# Shaping a minibinder against the ribonuclease P protein of Erysipelothrix

The binder covered a strongly basic surface of the ribonuclease P protein component from Erysipelothrix sp. There, lysines and arginines on helices and loops surrounded an exposed strand edge and a patch of hydrophobic side chains.

Target sequence: MKKERRIKRADEFQGIIKKRNSELNSKFVIYHVPKQESYARVGVSVGKKLGNAVLRNKVKRQLRMMIQDIYQKSYSFDSVVIVRSKYFKSDYASNKQELNELFDYIEQRRYANAKIK

Starting sequence of the 72-residue minibinder: QELSEPGMDAYMDFMYGEQGVDALLESPEAFISYLRSAIRYIEENAEEEGLSEKEVRIIRRLAEKTIRELEQ

All structures and binding outcomes below were predicted by computer rather than measured. Each mutant was built on, and compared with, the best design so far, called the baseline. Mutated residues belong to the binder, and their contact partners to the target.

## 1. D9E+D13W

In the binder's first helix, D9 formed a salt bridge with target R64 and a backbone hydrogen bond to K60, while D13 paired with R56 and K60. The mutant was predicted to preserve affinity and was not adopted. E9 paired with R6 instead, and W13 lay against V46, R56, V59, K60 and L63. Added packing may have offset the lost charge pairs.

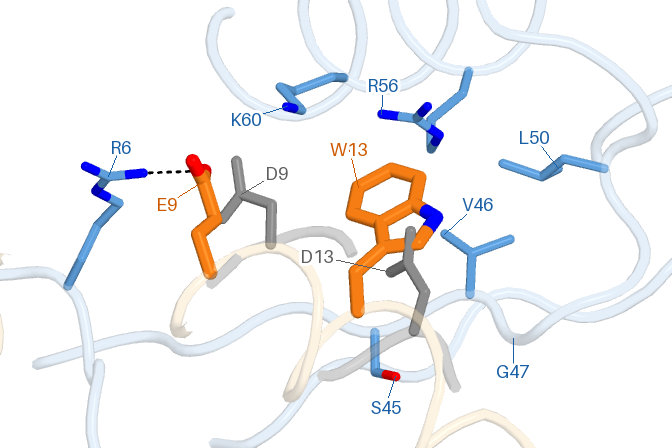
D13W and D9E near target R6, V46, R56 and K60, with old side chains gray, new ones orange and target residues blue. Here and below, any dashes link polar atoms that lie close in one sampled model; the description keeps to bonds found in a majority of the models.

## 2. Y16I+E18R

Y16, in the first helix, rested on target A10, F13 and Q14, and E18, in the second, paired with R84. The predicted grip loosened greatly, and no reliable bound arrangement emerged. Isoleucine probably could not cover the patch as a ring did, and arginine could have repelled R84, but the two effects were inseparable.

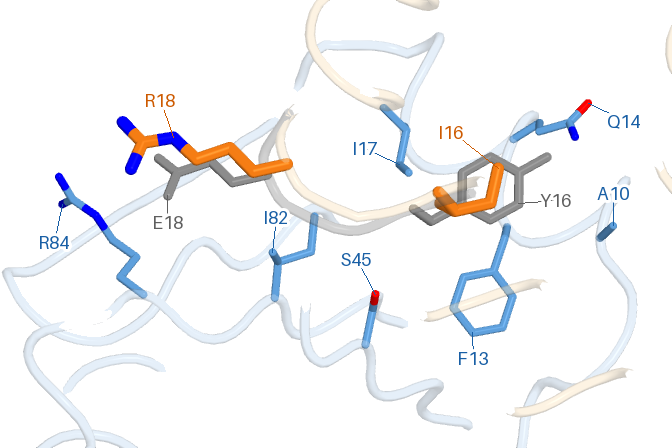
Y16I and E18R with target A10, F13, Q14 and R84.

## 3. D13F+Y41E

D13 paired with target R56 and K60, while Y41, in the third helix, leaned on K48. The computed outcome was a loss. F13 of the binder packed against V44, V46 and K60, and E41 gained a salt bridge to K48. Phenylalanine may have compensated less fully than tryptophan for the missing charge, although Y41E could also have been responsible.

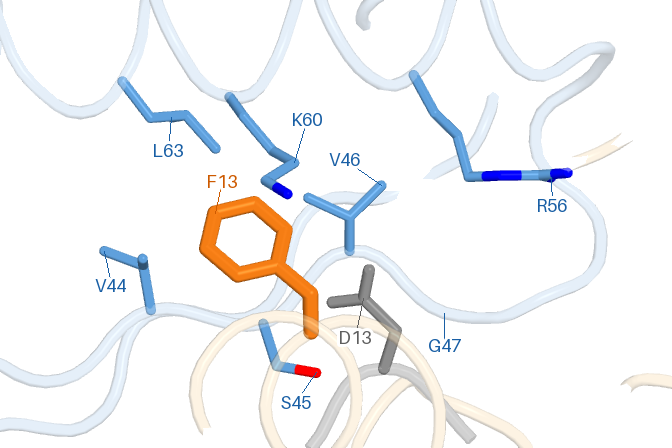
D13F with target V44, V46, R56 and K60.

## 4. Q19E+L25E

In the second helix, Q19 touched target K49, and L25 lay against I17, R20 and Y31. Grafting these mutations onto the baseline improved its modelled grip, and both were carried forward. E19 formed salt bridges with K48 and K49, while E25 hydrogen-bonded to Y31. Extra negative charge plausibly suited this basic surface.

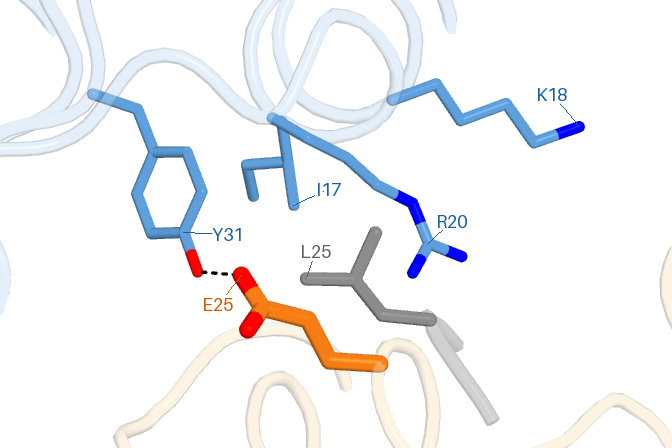
L25E with target I17, K18, R20 and Y31.

## 5. M8S+L24R

M8, in the first helix, only grazed target K8 and A10, and L24, in the second, made a backbone hydrogen bond to R20. The mutant was expected to bind far more weakly than the baseline. S8 had no steady partner, R24 merely brushed Q14, and the binder's E5 and D9 lost their salt bridges. Shortening residue 8 may have unsettled the first helix, while arginine probably sat poorly near target K18 and R20.

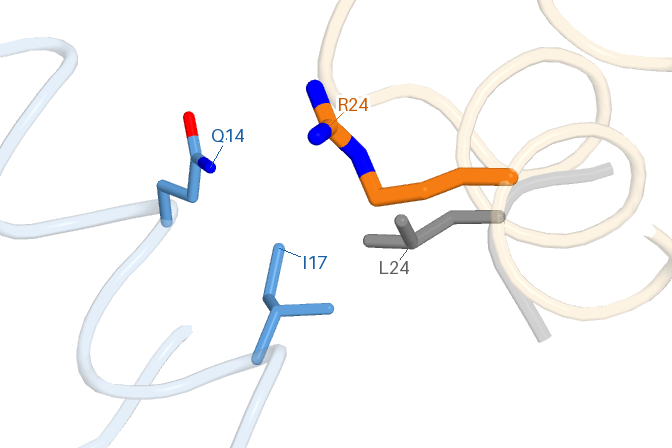
L24R with target Q14 and I17.

## 6. Y16W+T66L

Y16 now packed against target F13, Q14 and I17, whereas T66, in the fourth helix, scarcely reached Q14. Predicted binding improved, and the mutant became the baseline. W16 kept the tyrosine's partners, and L66 remained marginal, near Q14 and K18. The broader ring may have covered the patch better, although neighbouring contacts also shifted and neither mutation was tested alone.

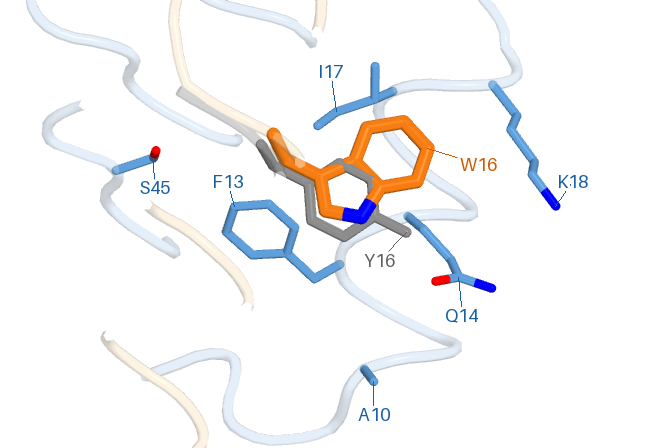
Y16W with target F13, Q14, I17 and S45.

## 7. M8Q+G17W

M8 lay across target K8, R9 and A10, and G17, in the loop between the first two helices, made a backbone hydrogen bond to S45. These mutations were predicted to reduce affinity sharply, and the model found no dependable pose. A tryptophan probably could not fit where glycine approached the strand so closely, though replacing methionine may have contributed.

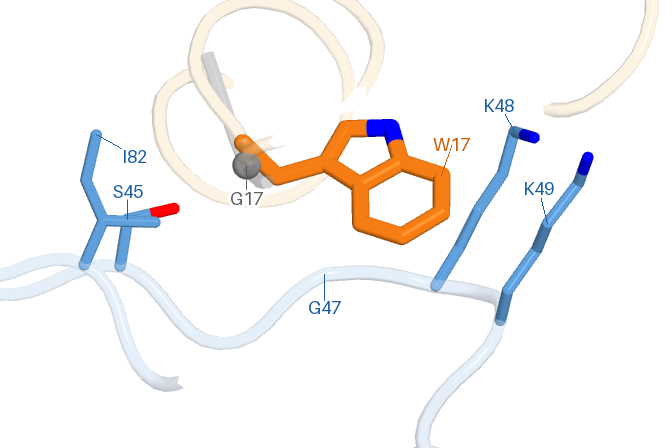
G17W with target S45, G47, K48, K49 and I82.

## 8. E18Q+L66V

E18 packed against and paired with target R84, while L66 lightly touched Q14 and K18. The computed grip neither tightened nor loosened, so the baseline stood. Q18 kept the packing without the salt bridge, and V66 stayed peripheral. The charge at position 18 therefore seemed dispensable here.

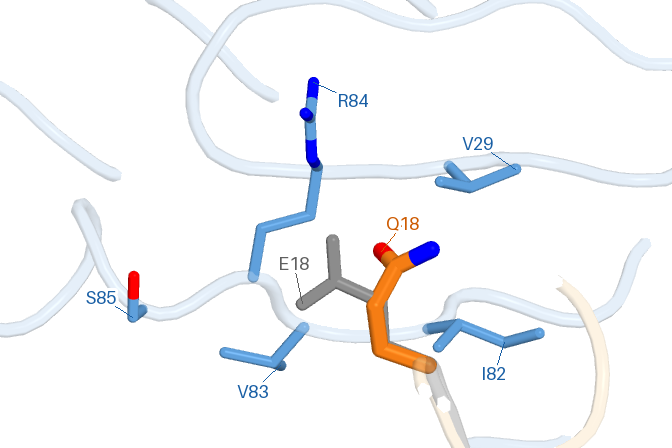
E18Q with target I82, V83, R84 and S85.

## 9. Y11F+M12Q

In the first helix, Y11 touched target A10 and hydrogen-bonded to Q14, while M12 packed on F13 and bonded to S45 through the backbone. The predicted outcome was a gain, and both mutations were retained. F11 settled against A10, F13 and Q14, and Q12 kept methionine's contacts while adding a hydrogen bond to K60. A plain ring presumably suited the hydrophobic patch, and an amide its polar border.

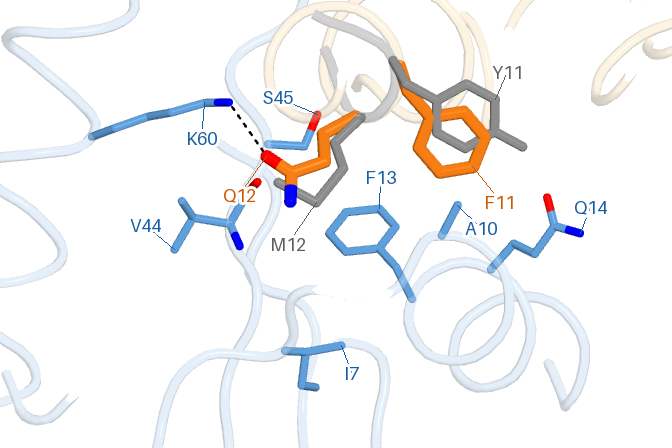
M12Q and Y11F with target A10, F13, Q14, S45 and K60.

## 10. D9N+L24F

D9 now formed a salt bridge with target K60, and L24 lay against R20. Introducing this pair strengthened the modelled grip and set a new baseline. N9 hydrogen-bonded to N57 and K60, while F24 spread over I17, K18 and R20. An amide can both donate and accept hydrogen bonds, and a ring can cover the aliphatic stems of basic residues, so either mutation might have helped.

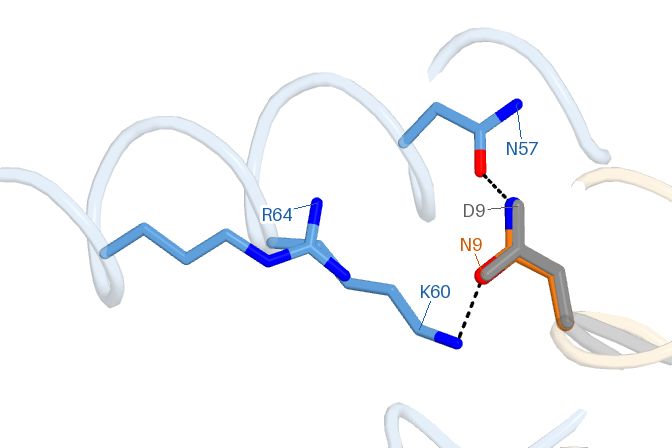
D9N with target N57, K60 and R64.

## 11. E18Q+F24D

E18 still paired with target R84, and F24 covered I17, K18 and R20. The mutant was predicted to be far inferior to the baseline, with no trustworthy pose. Because E18Q had been tolerated in an earlier background, F24D was the likelier cause. Despite the positive charges nearby, this position apparently needed hydrophobic bulk.

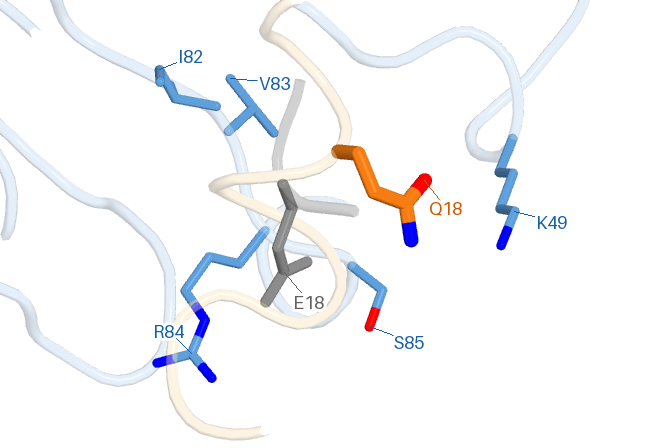
E18Q with target K49, I82, R84 and S85.

## 12. E25R+E69D

E25 paired with target R20 and hydrogen-bonded to Y31, while E69, in the fourth helix, paired with K18. Computed binding held steady, and the baseline was kept. R25 only skimmed R20, V29 and Y31, and D69 had no lasting contact. These outlying salt bridges seemingly contributed little, perhaps because water competed for them.

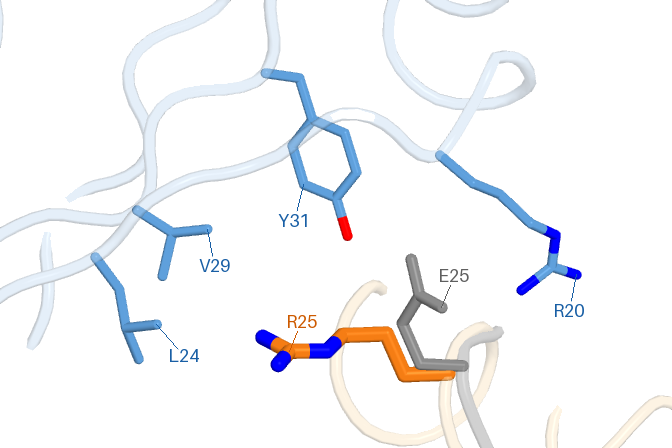
E25R with target R20, V29 and Y31.

## 13. D13E+E25S

D13 hydrogen-bonded to the backbone of target V46 and paired with R56 and K60; E25 engaged R20 and Y31. The mutations were predicted to lower affinity greatly. E13 retained the salt bridges but lost the V46 hydrogen bond, S25 made only faint contact, and the binder's N9 and F11 each lost part of their hold. Since position 25 had tolerated arginine, the longer acid at 13 was the stronger suspect, possibly displacing the helix.

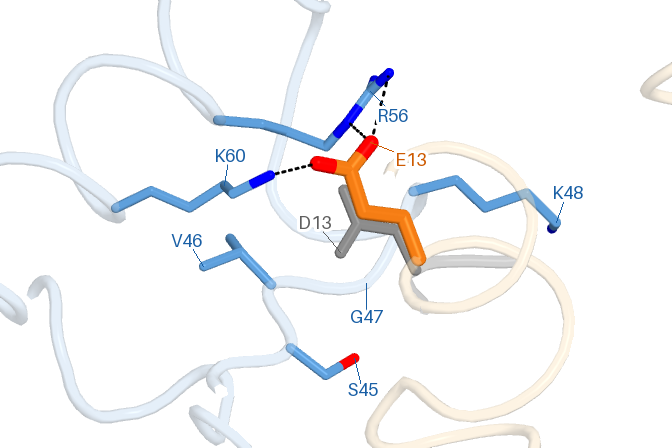
D13E with target V46, G47, K48, R56 and K60.

## 14. E49D+L66K

E49, in the third helix, paired with target R56, and L66 rested on Q14. The modelled grip loosened. D49 preserved its salt bridge, but K66 placed a positive charge near K18, and the binder's E69 lost its pairing with that lysine. Repulsion was a plausible cause, given that uncharged valine had been tolerated at position 66.

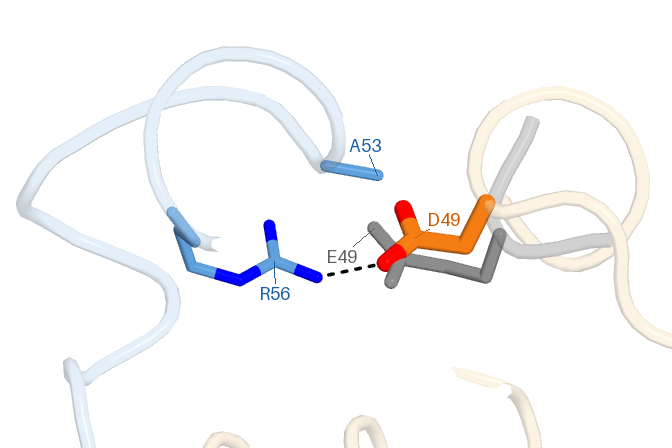
E49D with target A53 and R56.

## 15. M8A+D13E

M8 spanned target K8, R9, A10 and F13, and D13 held V46, R56 and K60. The predicted outcome was a large loss. A8 hardly reached A10, E13 again lacked the V46 hydrogen bond, and the binder's N9 let go of N57 and K60. Both mutations probably weakened the seating of the first helix. As bulky W13 had been tolerated with different packing, size alone could not explain the trouble with glutamate.

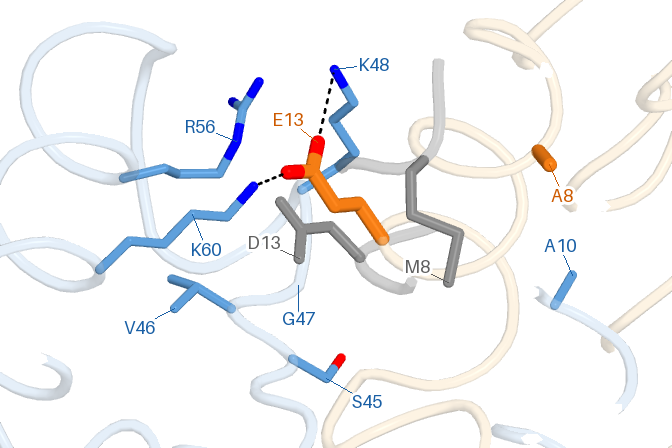
D13E and M8A with target A10, V46, R56 and K60.

## 16. N9S+E69K

N9 hydrogen-bonded to target N57 and K60, and E69 paired with K18. Making these changes greatly loosened the computed grip. S9 bonded to K60 but not N57, K69 found no stable partner, and the binder's M8 lost its packing on K8, R9 and A10. Serine may have been too short to position the helix, and lysine may have been repelled by K18.

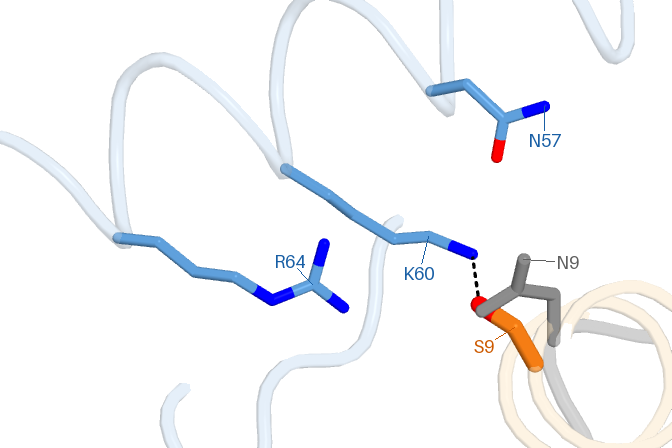
N9S with target N57, K60 and R64.

## The preferences of the target

The best design was mutant 10, which carried D9N+Y11F+M12Q+Y16W+Q19E+L24F+L25E+T66L and was predicted to bind far better than the starting design.

Final sequence: QELSEPGMNAFQDFMWGEEGVDAFEESPEAFISYLRSAIRYIEENAEEEGLSEKEVRIIRRLAEKLIRELEQ

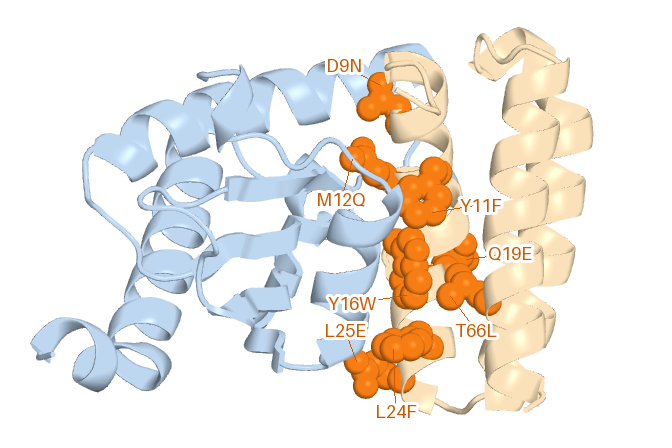
The final complex, with the target pale blue, the binder pale orange and side chains differing from the start as orange spheres.

The predictions favored an interface carried by the binder's first two helices, although pairing the mutations left individual contributions uncertain. Aromatic rings at binder positions 11, 16 and 24 covered the target surface from A10 to R20, flanked by methionine at 8 and the unvaried valine at 21. Amides at 9 and 12 engaged target K60, and glycine at 17 lay close to S45. Aspartate at 13 joined the V46 backbone to R56 and K60, while glutamate at 19 met K48. The charges at binder positions 18, 25 and 69 appeared less essential.

The predictions disfavored small or polar replacements at 8, serine at 9, glutamate at 13, isoleucine at 16, bulk at 17, either charge at 24, and lysine near target K18. Overall, they favored hydrophobic coverage bordered by precisely placed polar groups over negative charge alone.